Researcher: An exposed β-strand offers backbone hydrogen bonds, but a partner must also suit the greasy and charged side chains around it. That is the problem at this site on a GNAT family acetyltransferase from Cytobacillus. The binder is a nanobody, numbered sequentially along its chain.

The target is: MEEIGQAIIYQETYIVIKDKVTVAAFTLLSKQSEWDKHIWGSDISSRSLYIHRLAIIPTYMKKGIGRSILTWIQDNEIDKEYLKLDCVSDNIKLNNFYKYNDFELVGVTDGHSKYQKSIKKN

The starting nanobody is: QVQLVESGGGLVQAGGSLRLSCAASGRFFFTFAEGWFRQAPGKERDIVAAISWFTHRTYYADSVKGRFTISRDNAKNTVYLQMNSLKPEDTAVYYCNAILHQPDIFIIRKSWGQGTQVTVSS

Predicted starting complex, target first:
Amino acid sequence: MEEIGQAIIYQETYIVIKDKVTVAAFTLLSKQSEWDKHIWGSDISSRSLYIHRLAIIPTYMKKGIGRSILTWIQDNEIDKEYLKLDCVSDNIKLNNFYKYNDFELVGVTDGHSKYQKSIKKN
Amino acid sequence: QVQLVESGGGLVQAGGSLRLSCAASGRFFFTFAEGWFRQAPGKERDIVAAISWFTHRTYYADSVKGRFTISRDNAKNTVYLQMNSLKPEDTAVYYCNAILHQPDIFIIRKSWGQGTQVTVSS
Repeated sequence: MEEIGQAIIYQETYIVIKDKVTVAAFTLLSKQSEWDKHIWGSDISSRSLYIHRLAIIPTYMKKGIGRSILTWIQDNEIDKEYLKLDCVSDNIKLNNFYKYNDFELVGVTDGHSKYQKSIKKN
Repeated sequence: QVQLVESGGGLVQAGGSLRLSCAASGRFFFTFAEGWFRQAPGKERDIVAAISWFTHRTYYADSVKGRFTISRDNAKNTVYLQMNSLKPEDTAVYYCNAILHQPDIFIIRKSWGQGTQVTVSS
């Protein structure tokens, strides 16, 4: 593993800026929160990266910001095998967004749709 | 675990110069760029200058072009901002942060250091 070029810092919240405006935020966890354990069950293997609180301001929806974030995460994660997240099951826009970005719906727990995606190694 | 520490601020008369330093402590990796930001009282935090890790390309806000120079010493894991021909409107707290993705969007950590105060008297 080459240390130069690694971008992802775990347990960190990120902000995304476009046109000098904060347009999105998200948090990356390398270990399950209590919420993740509730939603997914305990992950003994520790092979998953959990995406939390991904939010894009409404005027920047459908402008590729979400895809750029997901692509950045996938391109820069070198240790984890899966991306995992959940969203409220009745949020049509979010569920469609993850499906369009090749996440697999793997179940519903406590009113939340669970999505995962394999991270391809370079 | 990664901390960026700003230093080199101070009080200077208009027309003077200062050199700011941004030193990384802990295990810190560049993947894209580092930038200097500043925040004057009552104002938003704005980008001032940035330098790319691999290409050494630089960016400067219009208000500082020709007066400020950003550079990096890889051996010391330190980024510098040479500020010449300082004006009272350059008065602010200066911060550094990693810029993790460009050119269309910036992804930066929400966590900021304490910053270093620059005060330019007329």

Modeller: Every structure and binding effect here is computed, not measured. The nanobody's CDR3 loop pairs with the target's strand: binder residues 106, 108 and 110 form backbone hydrogen bonds with target Ile17, Ile15 and Thr13, respectively. We compare each step with the parent, the best design up to that point.

Researcher: Does Ile108Tyr damage binding?

Modeller: It does; predicted binding suffers. The binder's Ile108 both hydrogen-bonds to the target's Ile15 and rests against it. With tyrosine, no reliable complex emerges, so I can only infer that the long, polar-tipped ring fits poorly here.

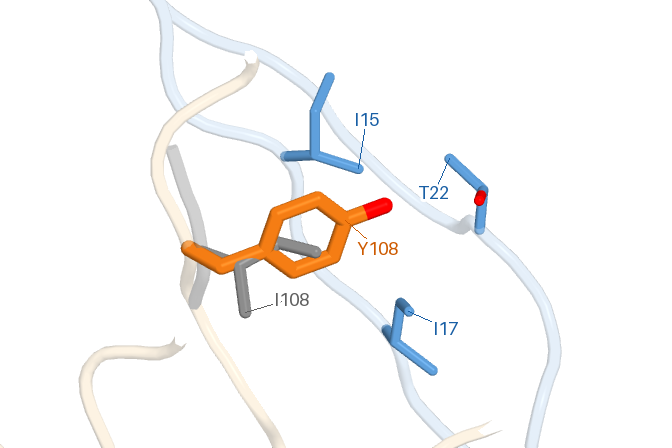
Ile108Tyr near target Ile15, Ile17 and Thr22, with the old side chain gray, the new one orange and target residues blue. Each close-up shows one of several predicted models, with close polar atoms joined by dashes; the text counts only contacts that most of the models share.

Researcher: Would the His56Ser variant bind better or worse than the parent?

Modeller: Neither; it is predicted to be about the same. This CDR2 position makes no lasting contact with either side chain, which may explain the indifference. Elsewhere, the binder's Phe29 picks up the target's Ile9. The parent stands.

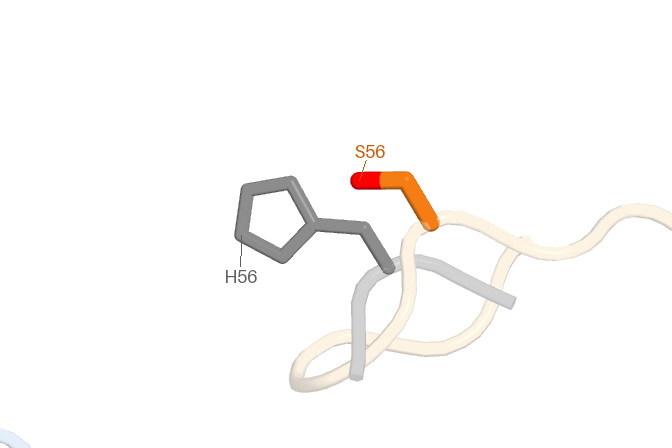
His56Ser, with no target residue close enough to draw.

Researcher: Is Ile105Phe worse at binding?

Modeller: No, the predictions are comparable. Phenylalanine keeps isoleucine's contacts with target Val16 and Lys18 and also reaches Ser68 on a helix. The binder repositions, gaining contacts through CDR1 while its Leu100 loses the target's Tyr14. There seems to be room for a larger hydrophobe without any net benefit, so isoleucine stays.

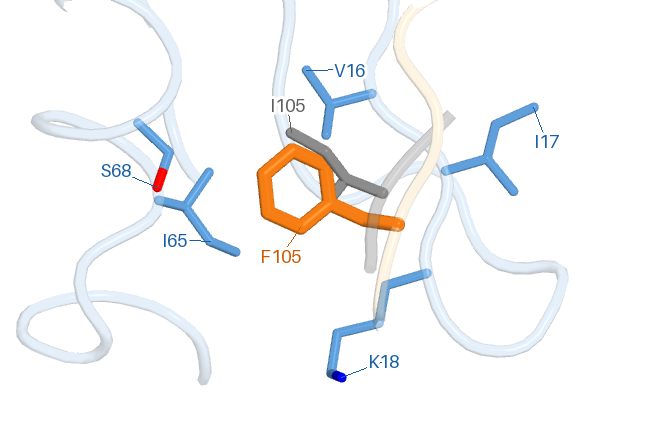
Ile105Phe among target Val16, Ile17, Lys18, Ile65 and Ser68.

Researcher: Would Gln102Phe set the binder back?

Modeller: No, it is a predicted advance and becomes the parent. Neither side chain at this CDR3 position holds a consistent target contact, so direct contacts don't explain the gain. The binder does sit differently, perhaps because the ring alters the loop's preferred shape.

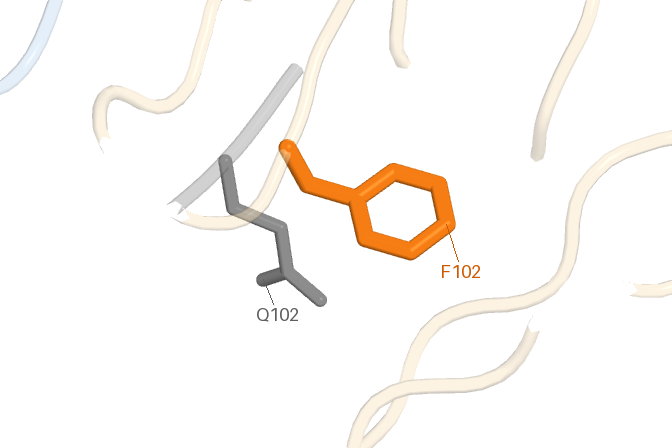
Gln102Phe, with no target residue within drawing range.

Researcher: Do Thr31Asp, Phe32Tyr and His101Met together damage binding?

Modeller: They do; modelled binding suffers, and they are dropped. In a shifted complex, the binder's Asp31 gains a backbone hydrogen bond with target Asn76, while position 32 remains unengaged. But Met101 gives up histidine's contact with target Trp72, and the binder's Leu100 loses both its hydrogen bond to that tryptophan's backbone and its contact with target Tyr14. Those losses may outweigh the gain, though this step cannot single out a substitution.

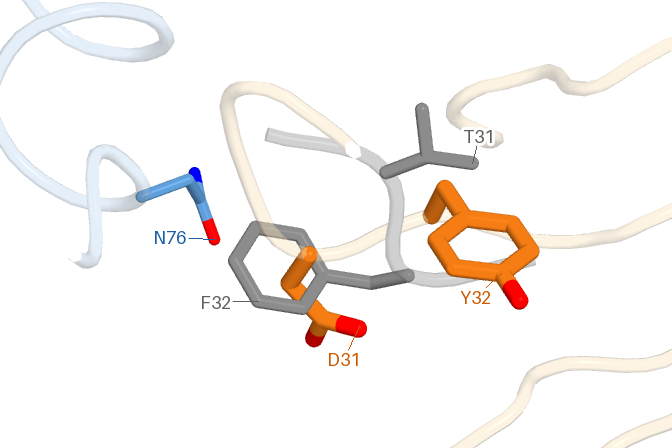
Thr31Asp and Phe32Tyr near target Asn76, with the old binder overlaid on the new pose.

Researcher: Would Leu100Asn, Ile105Glu and Phe106Trp together bind better or worse than the parent?

Modeller: Far worse, by prediction. In the parent, Leu100 lies against target Tyr14 and Trp72, Ile105 against target Val16 and Lys18, and Phe106 pairs with target Ile17. The variant has no dependable placement. Making two hydrophobic contact residues polar is a plausible cause, but the bulky tryptophan could contribute too.

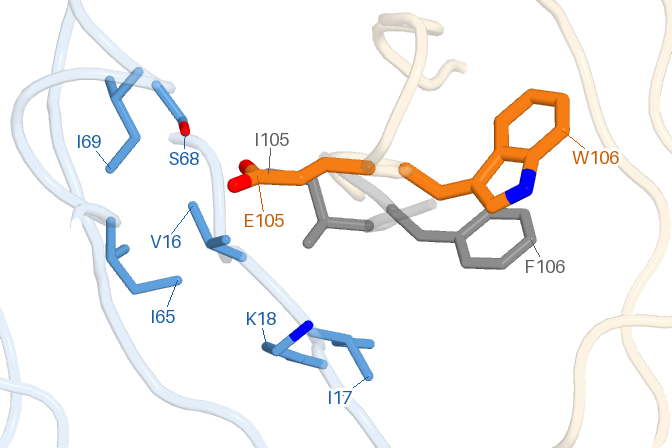
Phe106Trp and Ile105Glu overlaid on the parent's pose, near target Val16, Ile17, Lys18, Ile65, Ser68 and Ile69.

Researcher: Is His101Met alone worse at binding?

Modeller: Yes, it is predicted to be worse. The contact with target Trp72 again disappears, and the binder moves. New contacts from its Gln1 to target Ile9 and its Ile108 to target Ile17 don't compensate. Histidine's flat ring probably suits the tryptophan better than a flexible methionine does, and it stays.

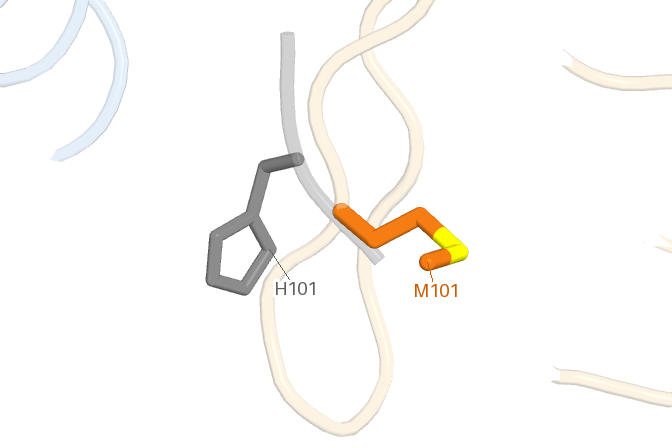
His101Met, with the old binder overlaid on the new pose and no target residue near enough to show.

Researcher: Would Phe32Val be a step backward?

Modeller: No, the prediction is more like standing still. Neither residue holds onto the target, so the CDR1 ring appears dispensable in this parent. As the binder resettles, target Tyr14 trades the binder's Ile107 for its Arg109. The substitution isn't kept.

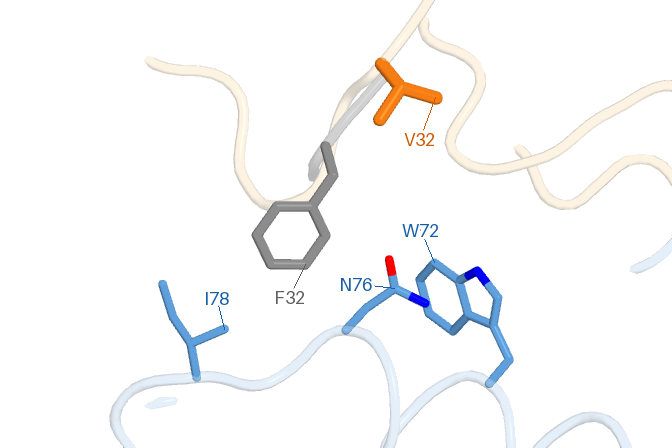
Phe32Val with target Trp72, Asn76 and Ile78.

Researcher: Does Phe30Leu damage binding?

Modeller: It doesn't; predicted binding is stable. Phenylalanine only grazes the target's Ile9, while leucine, in a changed orientation, settles against the target's Gly5. That looks like one minor contact exchanged for another, and the parent remains.

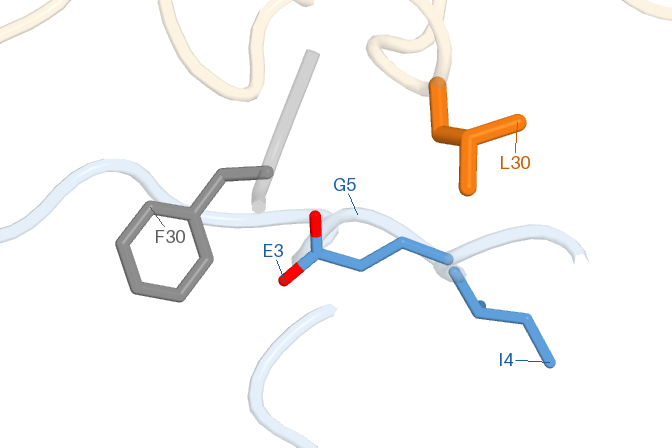
Phe30Leu near target Glu3, Ile4 and Gly5, with the old binder overlaid on the new pose.

Researcher: Would Arg27Gly bind better or worse than the parent?

Modeller: Neither; the predictions are about level. The binder's Arg27 forms a salt bridge with target Glu3 in the starting design, but has no persistent partner in the current parent. Glycine has none either, so there is apparently little to lose. We retain arginine.

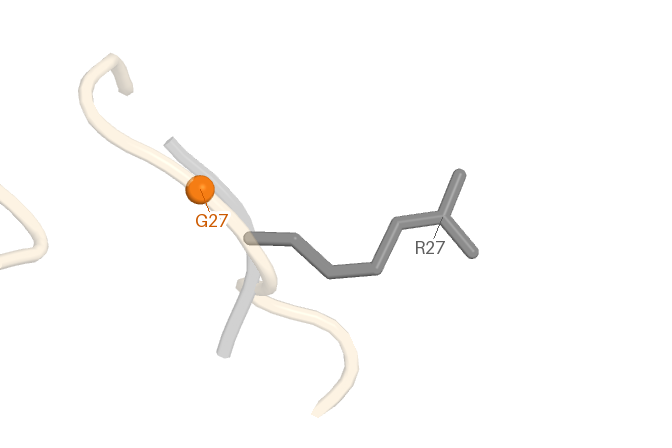
Arg27Gly, with the old binder overlaid on the new pose and no target residue in range.

Researcher: Is the variant with Gly26Asp, Phe106Leu and Ile107Lys worse at binding?

Modeller: Yes, far worse in the prediction, with no trustworthy docking arrangement. In the parent, Gly26 is unengaged, Phe106 bonds to target Ile17 through its backbone, and Ile107 nestles among target Tyr14, Val16, Phe26 and Trp72. Burying lysine's charge in that hydrophobic cluster should be costly. It is my main suspect, although it isn't tested alone.

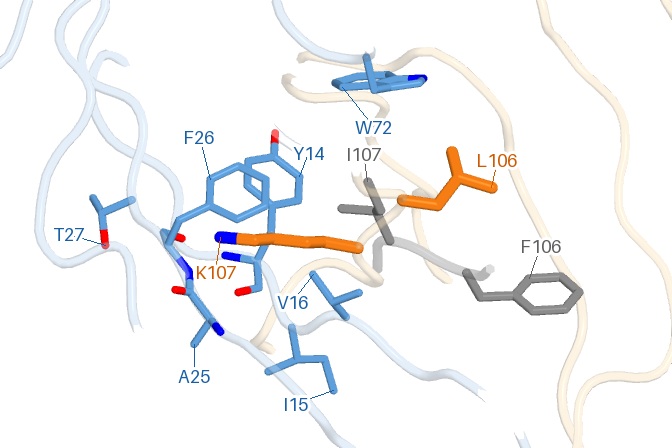
Phe106Leu and Ile107Lys overlaid on the parent's pose, with target Tyr14, Ile15, Val16, Ala25, Phe26, Thr27 and Trp72.

Researcher: Would Phe29Leu, Phe106Val and Ile108Leu together be a setback?

Modeller: No, predicted binding holds level, and the parent is unchanged. Despite some repositioning, Val106 and Leu108 preserve the backbone bonds to target Ile17 and Ile15, and Leu108 still leans on the latter. The binder's previously unengaged position 29 now brushes target Tyr14. The strand pairing seems to tolerate these compact aliphatic side chains, in contrast to tyrosine at 108.

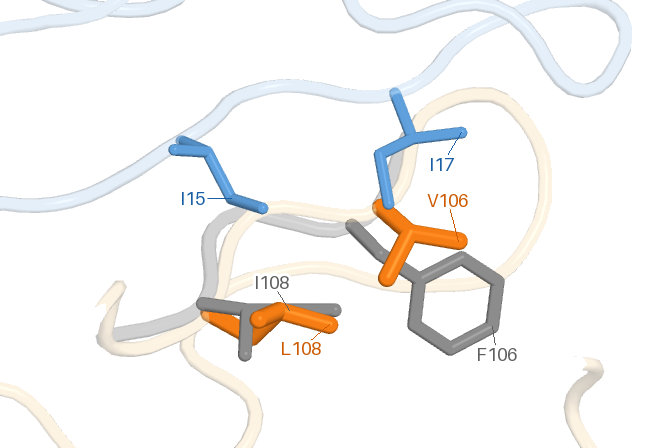
Ile108Leu and Phe106Val beside target Ile15 and Ile17.

Researcher: Does Ile105Ser damage binding?

Modeller: It does; predicted binding suffers badly. Isoleucine covers target Val16 and Lys18, whereas the serine variant finds no convincing fit. Since phenylalanine is tolerated here, the likely requirement is nonpolar bulk against the valine and the lysine's hydrocarbon stem. A small, polar serine cannot supply that.

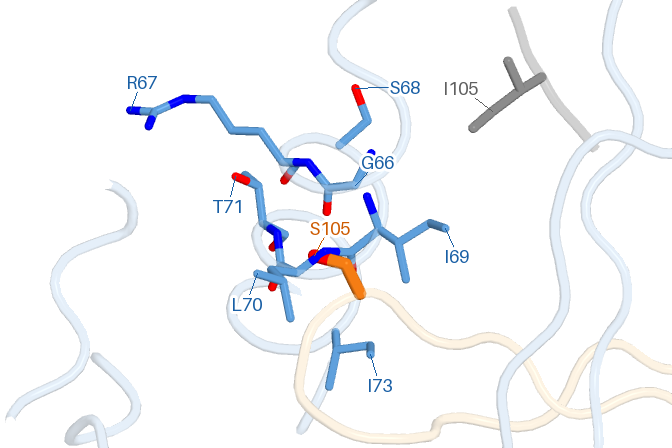
Ile105Ser overlaid on the parent's pose, near target Gly66, Arg67, Ser68, Ile69, Leu70, Thr71 and Ile73.

Researcher: Would Arg109Leu bind better or worse than the parent?

Modeller: Better, by prediction, and it is carried forward. Arginine forms a salt bridge with the target's Glu12. Leucine gives up the charge pairing but still touches that glutamate and adds target Ile9 and Tyr14. An exposed salt bridge competes with water, so covering this largely nonpolar patch may be worth more.

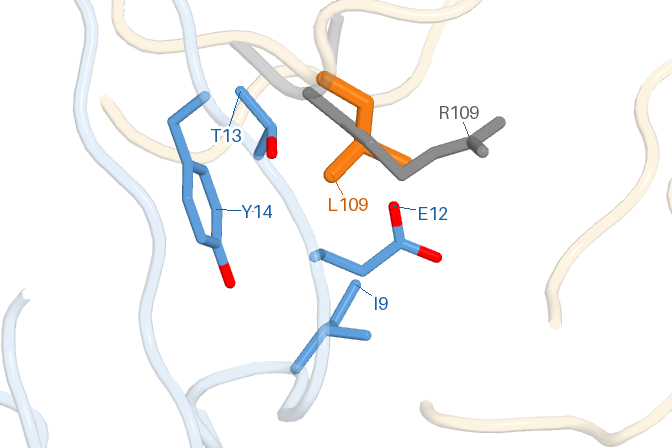
Arg109Leu with target Ile9, Glu12, Thr13 and Tyr14.

Researcher: Is Thr31Asp alone worse at binding?

Modeller: Yes, its predicted binding is worse, so threonine stays. Threonine skims the target's Gln6, and aspartate makes only glancing contact with target Gly5, Gln6 and Ala7. The binder's Phe30 also gains that alanine. These contacts offer no clear reason for the decline.

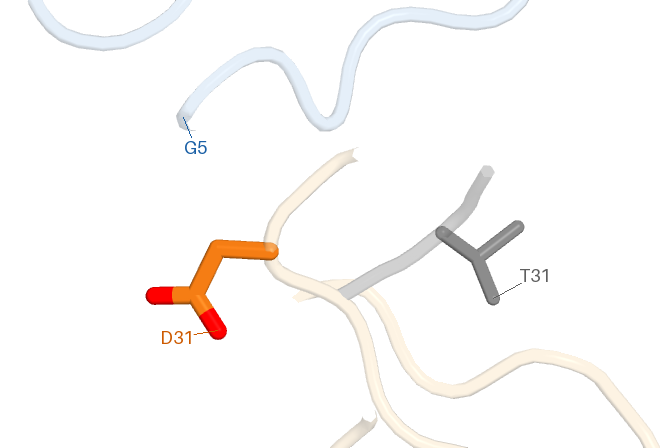
Thr31Asp near target Gly5, with the old binder overlaid on the new pose.

Researcher: Would Leu109Phe be a step backward?

Modeller: Yes, modelled binding worsens, and leucine stays. Phenylalanine meets the same target residues, Ile9, Glu12 and Tyr14, and the binder's Ile108 even gains target Ile17. Lost contacts therefore don't explain it. The patch may simply fit a branched aliphatic group better than a rigid ring.

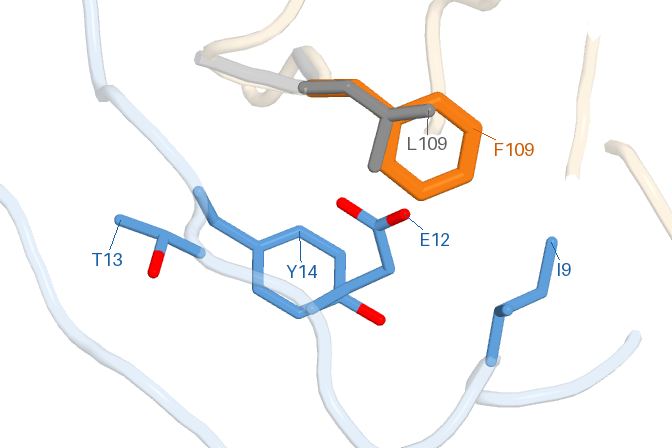
Leu109Phe with target Ile9, Glu12, Thr13 and Tyr14.

Researcher: Do Thr31Asp, Asp104Gly and Phe106Leu together damage binding?

Modeller: They don't; predicted binding improves, and all three are kept. Leu106 preserves the backbone bond to target Ile17 and adds packing against it. Position 104 goes from brushing target Lys18 to brushing Ile17, and Asp31 only skims target residues 5 to 7. The binder reorients: its Val2 hydrogen-bonds to target Glu12, its Asp46 forms a salt bridge with target Lys20, and its Ala50 meets target Ile4, while its Ile107 loses target Phe26.

Because Thr31Asp alone is unfavorable in the same parent, the gain presumably depends on one or both CDR3 changes. Glycine may let the loop turn more easily, but its effect cannot be separated from leucine's.

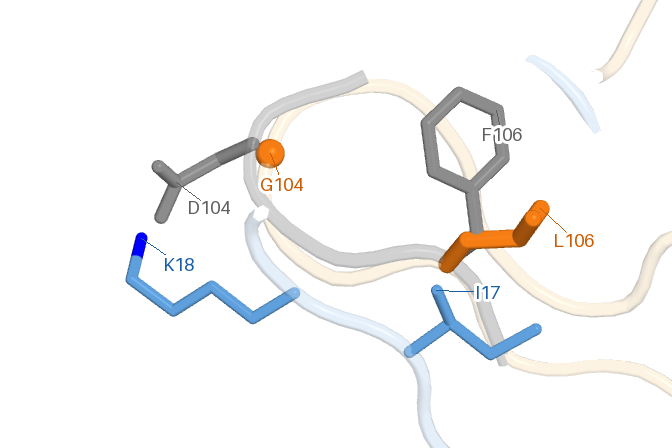
Phe106Leu and Asp104Gly beside target Ile17 and Lys18.

Researcher: Which design comes out best overall?

Modeller: This one, carrying Thr31Asp, Gln102Phe, Asp104Gly, Phe106Leu and Arg109Leu. It is predicted to bind far better than the start, with a confidently modelled interface. The target's N-terminal stretch now lies against the binder, whose Phe102 touches target Met1 and forms a backbone hydrogen bond with target Ile4.

Its sequence is: QVQLVESGGGLVQAGGSLRLSCAASGRFFFDFAEGWFRQAPGKERDIVAAISWFTHRTYYADSVKGRFTISRDNAKNTVYLQMNSLKPEDTAVYYCNAILHFPGILIILKSWGQGTQVTVSS

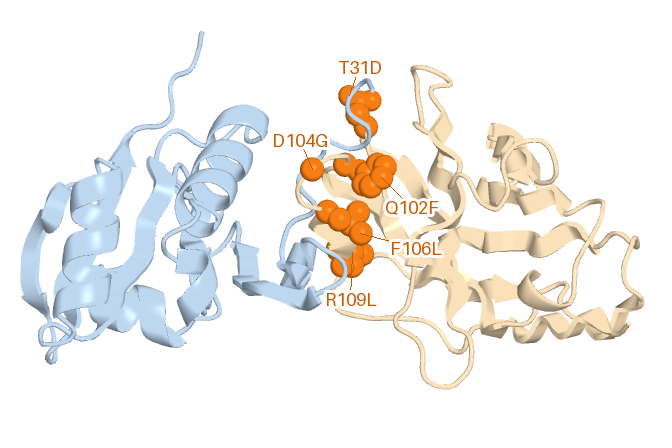
The whole final complex, with the target pale blue, the binder pale orange and side chains that differ from the start as orange spheres.

Researcher: What does this target want from a binder?

Modeller: The predictions favor a CDR3 strand whose positions 106, 108 and 110 pair with target Ile17, Ile15 and Thr13, flanked by well-fitted hydrophobic side chains. They favor isoleucine or phenylalanine at binder position 105, a compact aliphatic residue at 108, and leucine over arginine or phenylalanine at 109. Leucine at 106 with glycine at 104 does well, though only tested in combination, and phenylalanine is preferred to glutamine at 102.

The binder's Leu100 and Ile107 cover target Tyr14 and Trp72, and its His101 also meets the tryptophan. The predictions argue against serine at 105, tyrosine at 108, methionine at 101 and aspartate at 31 on its own. Less directly, they warn against polar or charged residues at 100 and 107. The other CDR1 and CDR2 substitutions offer no predicted gain, so the priority is to preserve the strand pairing and match the shape of the nonpolar surface beside it.